Designing a minibinder against a DUF6265 protein from Flavobacteriia

A tryptophan sits in a loop of the DUF6265 domain-containing protein from Flavobacteriia, offering a broad ring to pack against and an NH group to hydrogen-bond with. Beside it lie strands bearing hydrophobic side chains and loops rich in lysine and acidic residues. This surface is the target for a 79-residue helical minibinder.

The target sequence, which may be one domain of the protein, is: MLKHLFSILLLLSLSGKAIGQNTLTYNDEKGSPKATLQDVKWISGTWRGEAMGGTCEEFWDQPSGNTMLFCFKFLENDKVIFYELGHIIEADNTLFLELKHFGPDLKGWEKADEKQTFRLVKQDENRVYFDRFTFEKVSDNEINIYVVFEKSGEEMLFNYKREKS

The starting binder is: MKKRITEEEALKLMEAAFKAYKEERGIESTREEIEEIARLLVRYVNDGDDGAAFVIRLDFEGSPRALDVFLRLVEEYPS

Predicted starting complex, target first:
Amino acid sequence: MLKHLFSILLLLSLSGKAIGQNTLTYNDEKGSPKATLQDVKWISGTWRGEAMGGTCEEFWDQPSGNTMLFCFKFLENDKVIFYELGHIIEADNTLFLELKHFGPDLKGWEKADEKQTFRLVKQDENRVYFDRFTFEKVSDNEINIYVVFEKSGEEMLFNYKREKS
Amino acid sequence: MKKRITEEEALKLMEAAFKAYKEERGIESTREEIEEIARLLVRYVNDGDDGAAFVIRLDFEGSPRALDVFLRLVEEYPS
């Protein structure tokens, strides 16, 4: 019984590496598709979920000034572990996701003139793919964010529910 | 009284971890990637930024050898 189940799981593991992957990588030769902030305004709102063994809280502003500003807070055992501050901007007829990281003392991890930039790869009806960073609309009150950690290659899911604001 | 570290010292330590990562996973790391992680090590050691250590651990979870190098460093610099 257990032997047959284990063999089935092993076969799925070997063949299913790409199945369930929810992120794409940017291709310099293809570039980014045209897009506007109106295409992604459904990301706006206050979101709460659990990931990385803790609580994730995230706020996205409405589009203005060619920008949707956001902030992110990760908590473990009710203690702030780190923040992110960033935006999606509309530039060159497309979108860029950019962010920086901060410790709980609000000191930045990136240098003052450095940031992390994620190029737009693709849009679908319910998904916006930035390089290694995907937003998925599940409903008006639920989104998923899939992020690949660059070094490990591990894809992390942030399942968010909308908070009333 | 806390032991402090320079960016140059942190870079040398993180080069050892990334060498282990390359040997174990076969994935080359750029100088910029190593420098970024080294700055996180400085934040952890000098300023007690536990989030910096958390993120370094996440980056190395795919390589037990690199993670072991990092965790031994953490033991030398308790926050």
């Amino acid at each position: 019984m257990l032997k047959h189940l284990f063999s089935i799981l092993l076969l799925l593991s070997l063949s299913g590496k790409a199945i369930g992957q929810n992120t794409l990588t940017y291709n310099d030769e293809k570039g980014s598709p045209k897009a506007t902030l109106q295409d992604v305004k459904w990301i706006s709102g206050t979101w709460r979920g659990e990931a990385m063994g803790g609580t994730c809280e995230e706020f996205w502003d409405q589009p203005s000034g060619n920008t949707m500003l956001f902030c992110f807070k990760f908590l473990e055992n009710d203690k702030v572990i780190f923040y992110e501050l960033g935006h999606i901007i509309e530039a060159d007829n497309t979108l860029f996701l950019e962010l920086k990281h901060f410790g709980p003392d609000l000191k930045g991890w990136e240098k003052a003139d450095e940031k992390q930039t994620f190029r737009l790869v693709k849009q679908d009806e319910n998904r916006v793919y930035f390089d290694r960073f995907t937003f998925e609309k599940v409903s008006d009150n639920e989104i998923n964010i899939y992020v690949v950690f660059e070094k490990s290659g591990e894809e992390m899911l942030f399942n968010y529910k909308r908070e009333k604001s | 009284m806390k032991k402090r570290i320079t960016e140059e010292e942190a870079l040398k330590l993180m080069e050892a971890a990334f060498k282990a990562y390359k040997e174990e996973r076969g994935i080359e790391s750029t100088r910029e990637e190593i420098e970024e992680i080294a700055r996180l090590l400085v934040r952890y050691v000098n300023d007690g930024d536990d989030g910096a250590a958390f993120v370094i651990r996440l980056d190395f979870e795919g390589s037990p050898r690199a993670l072991d190098v990092f965790l031994r460093l953490v033991e030398e610099y308790p926050s």

All structures and outcomes here come from a prediction model rather than from measurement, and real binding may differ.

In the starting model, binder residues L40, R43, D49, A52 and V55 surround the tryptophan, target W109. From helix 3, binder F54 rests on target M52, F74 and I81, and binder L58 on target F149. Binder F18, Y21, S29 and E33 gather around target K151. Each variant is built on, and compared with, the best design so far, called the template. Edits always refer to the binder.

The edit E36Y makes predicted binding much stronger. The glutamate in helix 2 has no steady partner, whereas the tyrosine packs against target W109 and E110 and hydrogen-bonds to E110. A ring tipped with a hydroxyl plausibly suits a spot where an aromatic and an acidic residue adjoin. The binder also shifts, and its G51 forms a backbone-to-backbone hydrogen bond with target I81. This variant becomes the template.

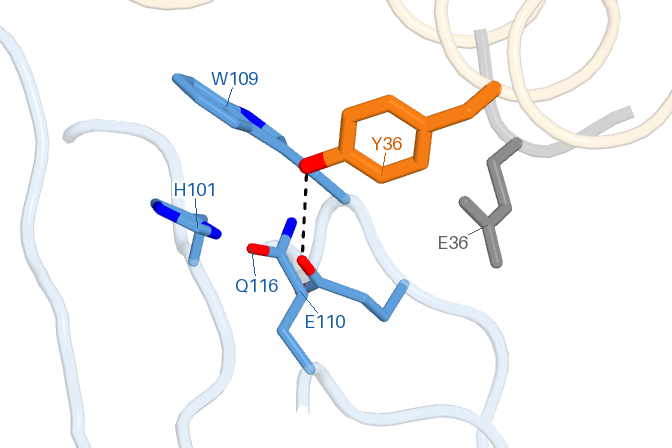
E36Y near target H101, W109, E110 and Q116, with the old side chain in gray, the new one in orange and target residues in blue. The close-ups each come from a single predicted structure, whose polar contacts are dashed; the text goes by what most predictions agree on, which may be fewer bonds.

With A52L, the modelled interface deteriorates. The alanine in helix 3 lies against target W109, but the leucine finds no lasting contact. The binder moves, gaining a salt bridge from its R57 to target E76 while losing the G51 backbone bond and the packing of D49 on the tryptophan. The space probably fits only a small side chain, so alanine stays.

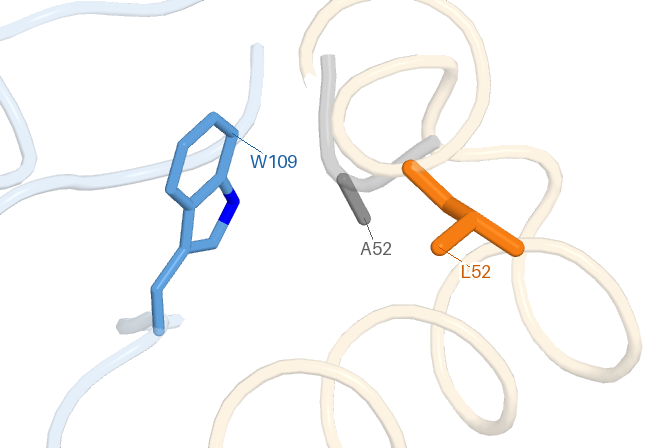
A52L beside target W109.

The pair L40D/L58R gives a far poorer predicted binder. In the template, these leucines cover target W109 and F149, respectively; in the variant, the model cannot place the binder reliably. Putting charges on two hydrophobic contacts could be costly, but this variant cannot apportion the blame. Neither edit is kept.

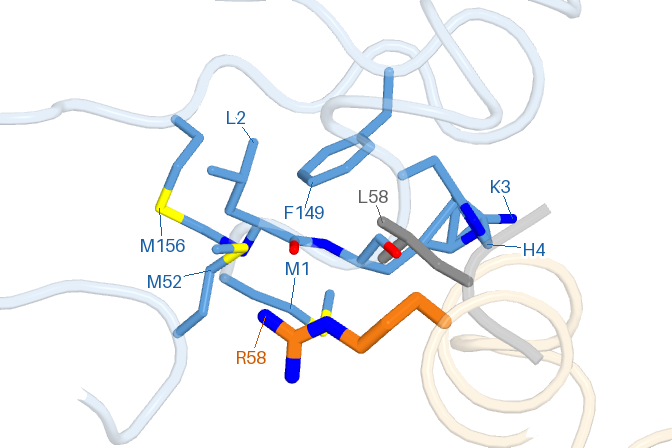
L58R, with target residues including M52, F149 and M156.

For D50I/L58K, predicted binding is improved. The aspartate at the start of helix 3 only grazes target I81, while isoleucine packs against it, pairing two hydrophobic side chains. Lysine at 58 still rests on target F149, presumably through its hydrocarbon stem, so this position can accept a positive charge. The new packing is an appealing explanation, although neither edit is tested alone. Both enter the template.

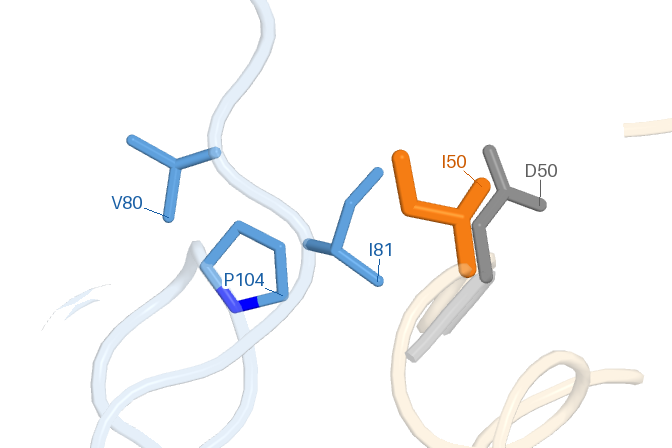
D50I near target V80, I81 and P104.

The charge reversal E33R is expected to give a weaker binder. The glutamate in helix 2 lies close to the like-charged target E150, so arginine might seem a natural replacement, yet it only brushes E150 and K151. It may simply exchange one repulsion for another, since target K151 is positive. Glutamate is retained.

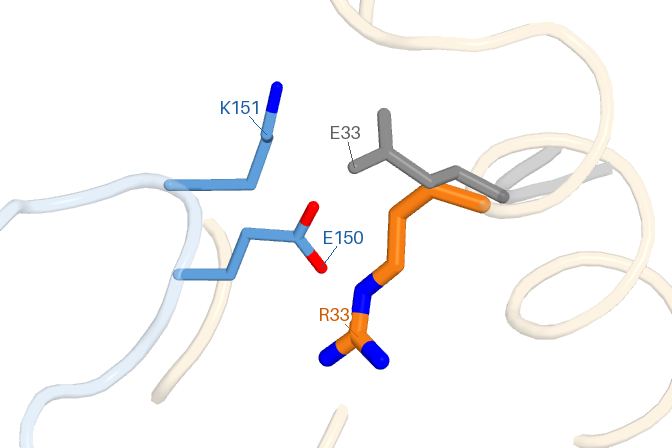
E33R beside target E150 and K151.

Predicted binding is much weaker with R39K. The arginine in helix 2 packs on target K111 and forms a salt bridge with target E114. Lysine loses both interactions but keeps its charge near K111. Packing also disappears between binder Y36, I50 and K58 and target E110, I81 and F149, respectively. Charge alone is evidently insufficient, and arginine's longer reach and flat guanidinium group may be what matter. The template keeps R39.

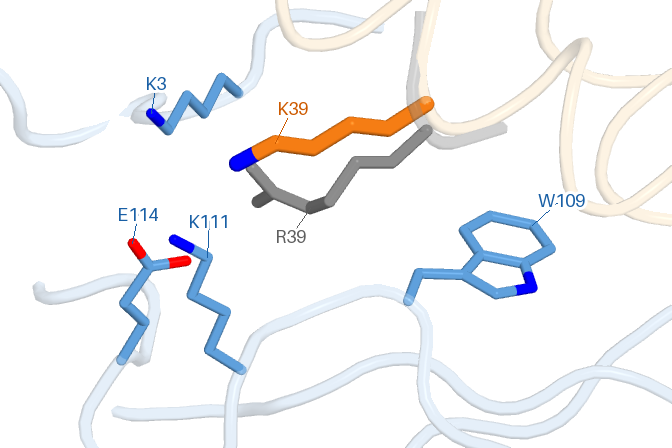
R39K among target residues including W109, K111 and E114.

The double edit Y21D/I27Y leaves predicted binding essentially unchanged. At position 21 in helix 1, packing on target K151 gives way to a salt bridge with it, while the new tyrosine in the following loop packs on that lysine, which the isoleucine scarcely reached. Binder D59 gains a backbone hydrogen bond to K151, but binder S29 loses its bond there and A52 leaves target W109. Gains and losses seem to cancel, and the pair is not adopted.

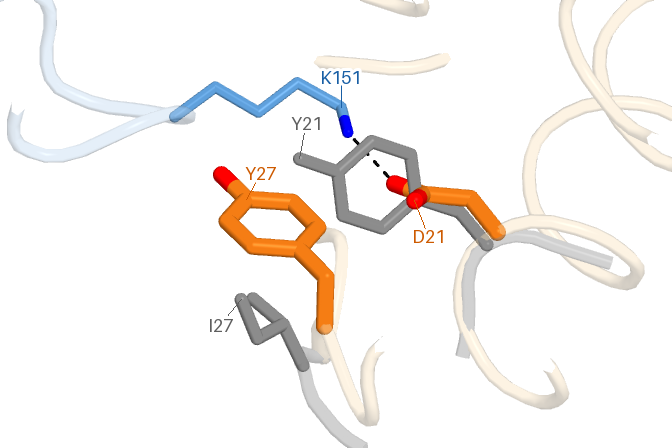
Y21D/I27Y around target K151.

V55M yields a better predicted binder. Valine in helix 3 touches only target W109, whereas methionine reaches target F82 as well. Its long, flexible side chain probably fills the space between the rings more completely. Binder K58 also gains a salt bridge with target E154, and Y21 a hydrogen bond to the backbone of target K151, although D49 stops packing on the tryptophan. M55 joins the template.

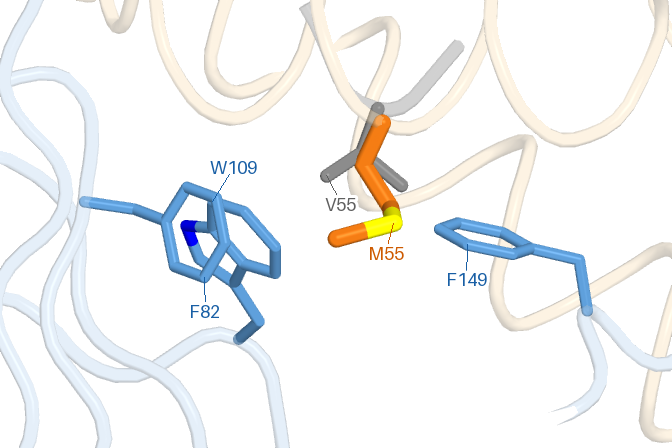
V55M with target F82, W109 and F149.

The modelled interface deteriorates sharply with I50V/F54R. Valine preserves the contact with target I81. The phenylalanine, however, sits among target M52, F74, I81 and F82, and arginine keeps only the packing on F74, adding a hydrogen bond to the M52 backbone and a salt bridge with target E76. The backbone bonds from binder G51 to target I81 and from binder E28 to target K151 also vanish. Lost hydrophobic cover is a likely cause, though either edit may contribute. Both are discarded.

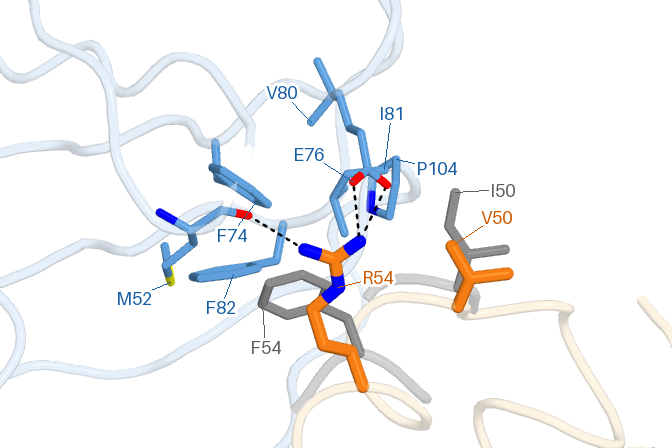
I50V/F54R near target M52, F74, E76, I81 and F82.

G51F is expected to be a much weaker binder. The glycine in helix 3 meets target I81 backbone to backbone. Phenylalanine instead packs on target F82, H101, G103 and W109, but the binder shifts, and its Y21 and E28 lose their hold on target K151. The ring seems to make room for itself by displacing the binder, at a cost its new contacts do not repay. Glycine remains.

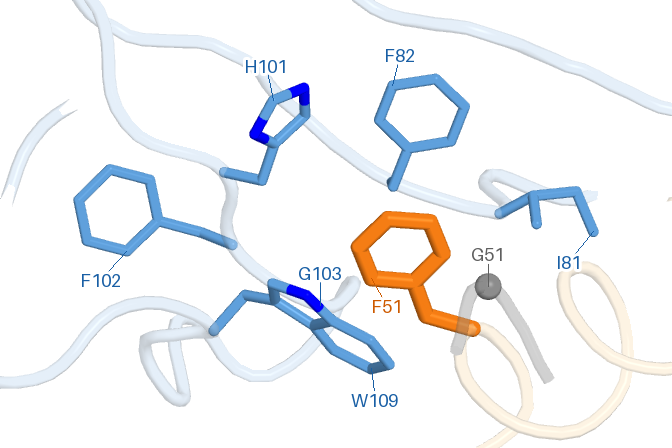
G51F among target I81, F82, H101, G103 and W109.

With F54R alone, predicted binding is reduced. Arginine forms a salt bridge with target E76 but gives up all the phenylalanine's packing, and the backbone bonds of binder E28 and G51 are again lost. A salt bridge thus appears a poor substitute for covering this hydrophobic patch, and F54 stays. The drop is smaller than for I50V/F54R, hinting that shortening I50 adds a penalty when arginine is present.

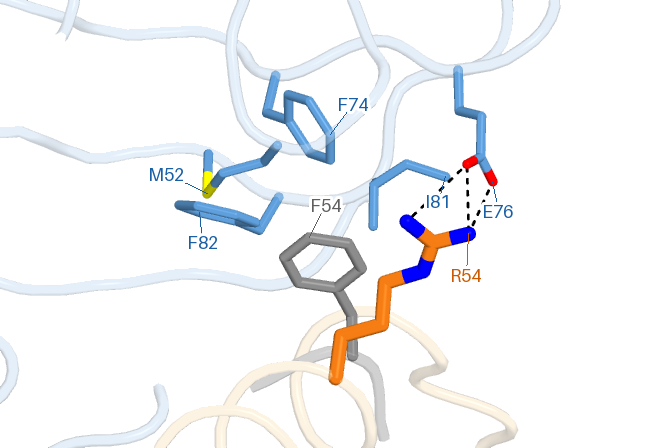
F54R with target M52, F74, E76, I81 and F82.

K58R makes no appreciable difference to predicted binding. Both side chains lie on target F149 and form a salt bridge with target E154, so a long stem with a positive tip seems sufficient, and the template keeps lysine. This tolerance suggests that aspartate was the main problem in L40D/L58R, although that pair was made on an earlier template.

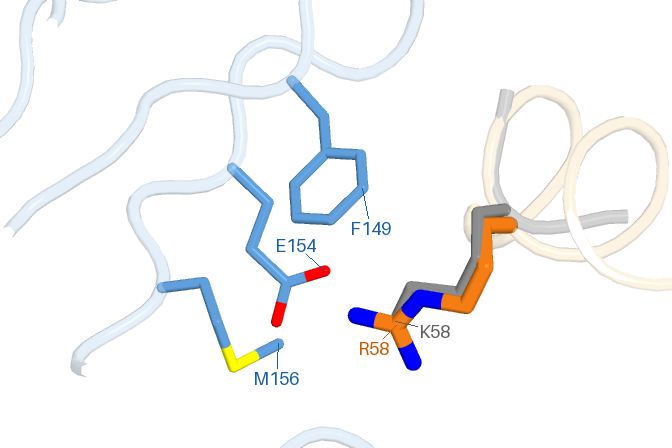
K58R beside target F149, E154 and M156.

After L40F, predicted binding is far weaker. Phenylalanine packs on target W109 just as leucine does, but neighbouring binder Y36 loses its contact with the tryptophan, and binder E28 and E33 lose their bonds to target K151. Binder R57 gains a salt bridge with target E76. The larger, stiffer side chain may crowd the residues around the tryptophan. Leucine is kept.

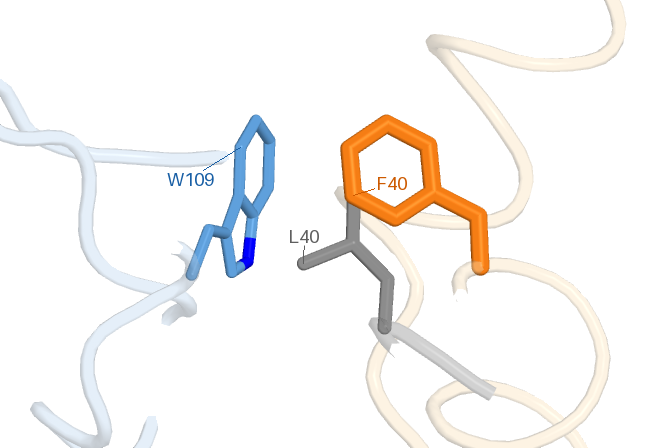
L40F against target W109.

R39E produces a poorer predicted binder. Glutamate makes no stable contact, giving up the packing on target K111 and the salt bridge with target E114, while binder R43 gains hydrogen bonds to the backbone of target K107 and G108. As with lysine, the arginine's own interactions are lost, and R39 stays. The contacts do not clearly explain why reversing the charge costs less than conserving it.

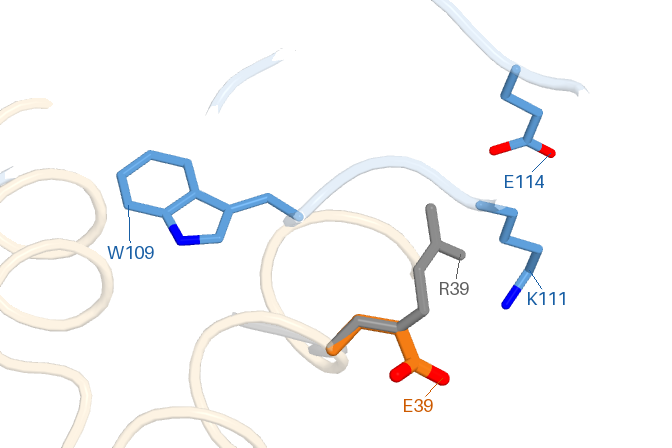
R39E near target W109, K111 and E114.

With E33K, the modelled interface deteriorates markedly. In the current template, the glutamate forms a salt bridge with target K151, whereas lysine merely packs against it. Binder R25 gains a hydrogen bond to the K151 backbone, but E28 loses its bond to that residue. Together with E33R, this suggests that complementing target K151 matters more than avoiding target E150. The edit is rejected.

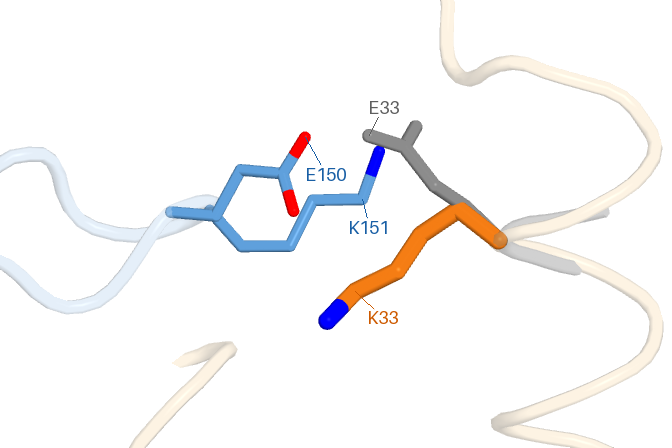
E33K beside target E150 and K151.

Y36D reduces predicted binding. The tyrosine's packing on target W109 and E110 and its hydrogen bond to E110 disappear, leaving an aspartate near the like-charged target E114. Binder R39 also loses its salt bridge with E114, while gaining a bond to the W109 backbone. Like the original glutamate, an acid appears ill suited to this spot, and tyrosine remains.

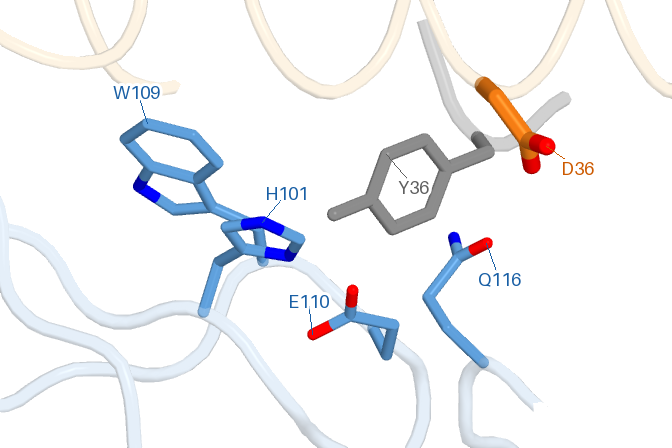
Y36D with target H101, W109, E110 and Q116.

The best design overall carries E36Y/D50I/V55M/L58K. It has a confidently modelled interface and is expected to be a much stronger binder than the starting design.

Its sequence is: MKKRITEEEALKLMEAAFKAYKEERGIESTREEIEYIARLLVRYVNDGDIGAAFMIRKDFEGSPRALDVFLRLVEEYPS

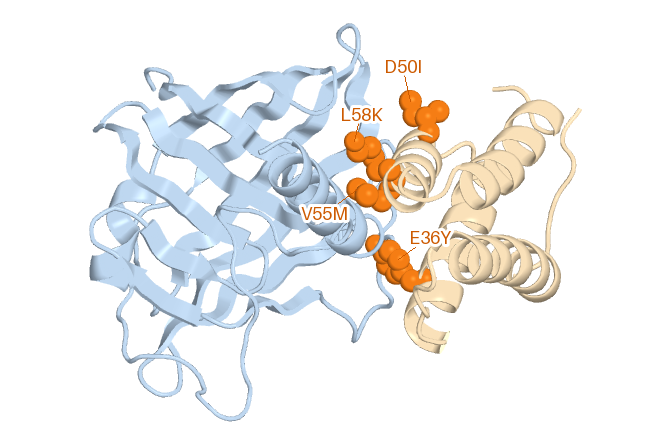
The final complex, with the target in pale blue, the binder in pale orange and the side chains that differ from the start as orange spheres.

The predictions favor a binder that fits closely around target W109, with tyrosine at position 36, leucine at 40, alanine at 52 and a methionine at 55 that also reaches target F82. Along the strands, they favor hydrophobic cover from phenylalanine at 54 and probably isoleucine at 50, with glycine at 51 allowing the backbones to meet at target I81. Among charged residues, they favor glutamate at 33 for target K151, arginine at 39 for target E114, and either lysine or arginine at 58 to span target F149 and E154. They disfavor extra bulk at 40, 51 and 52, an acid at 36, a positive charge at 33 or 54, and the replacement of R39 even by lysine.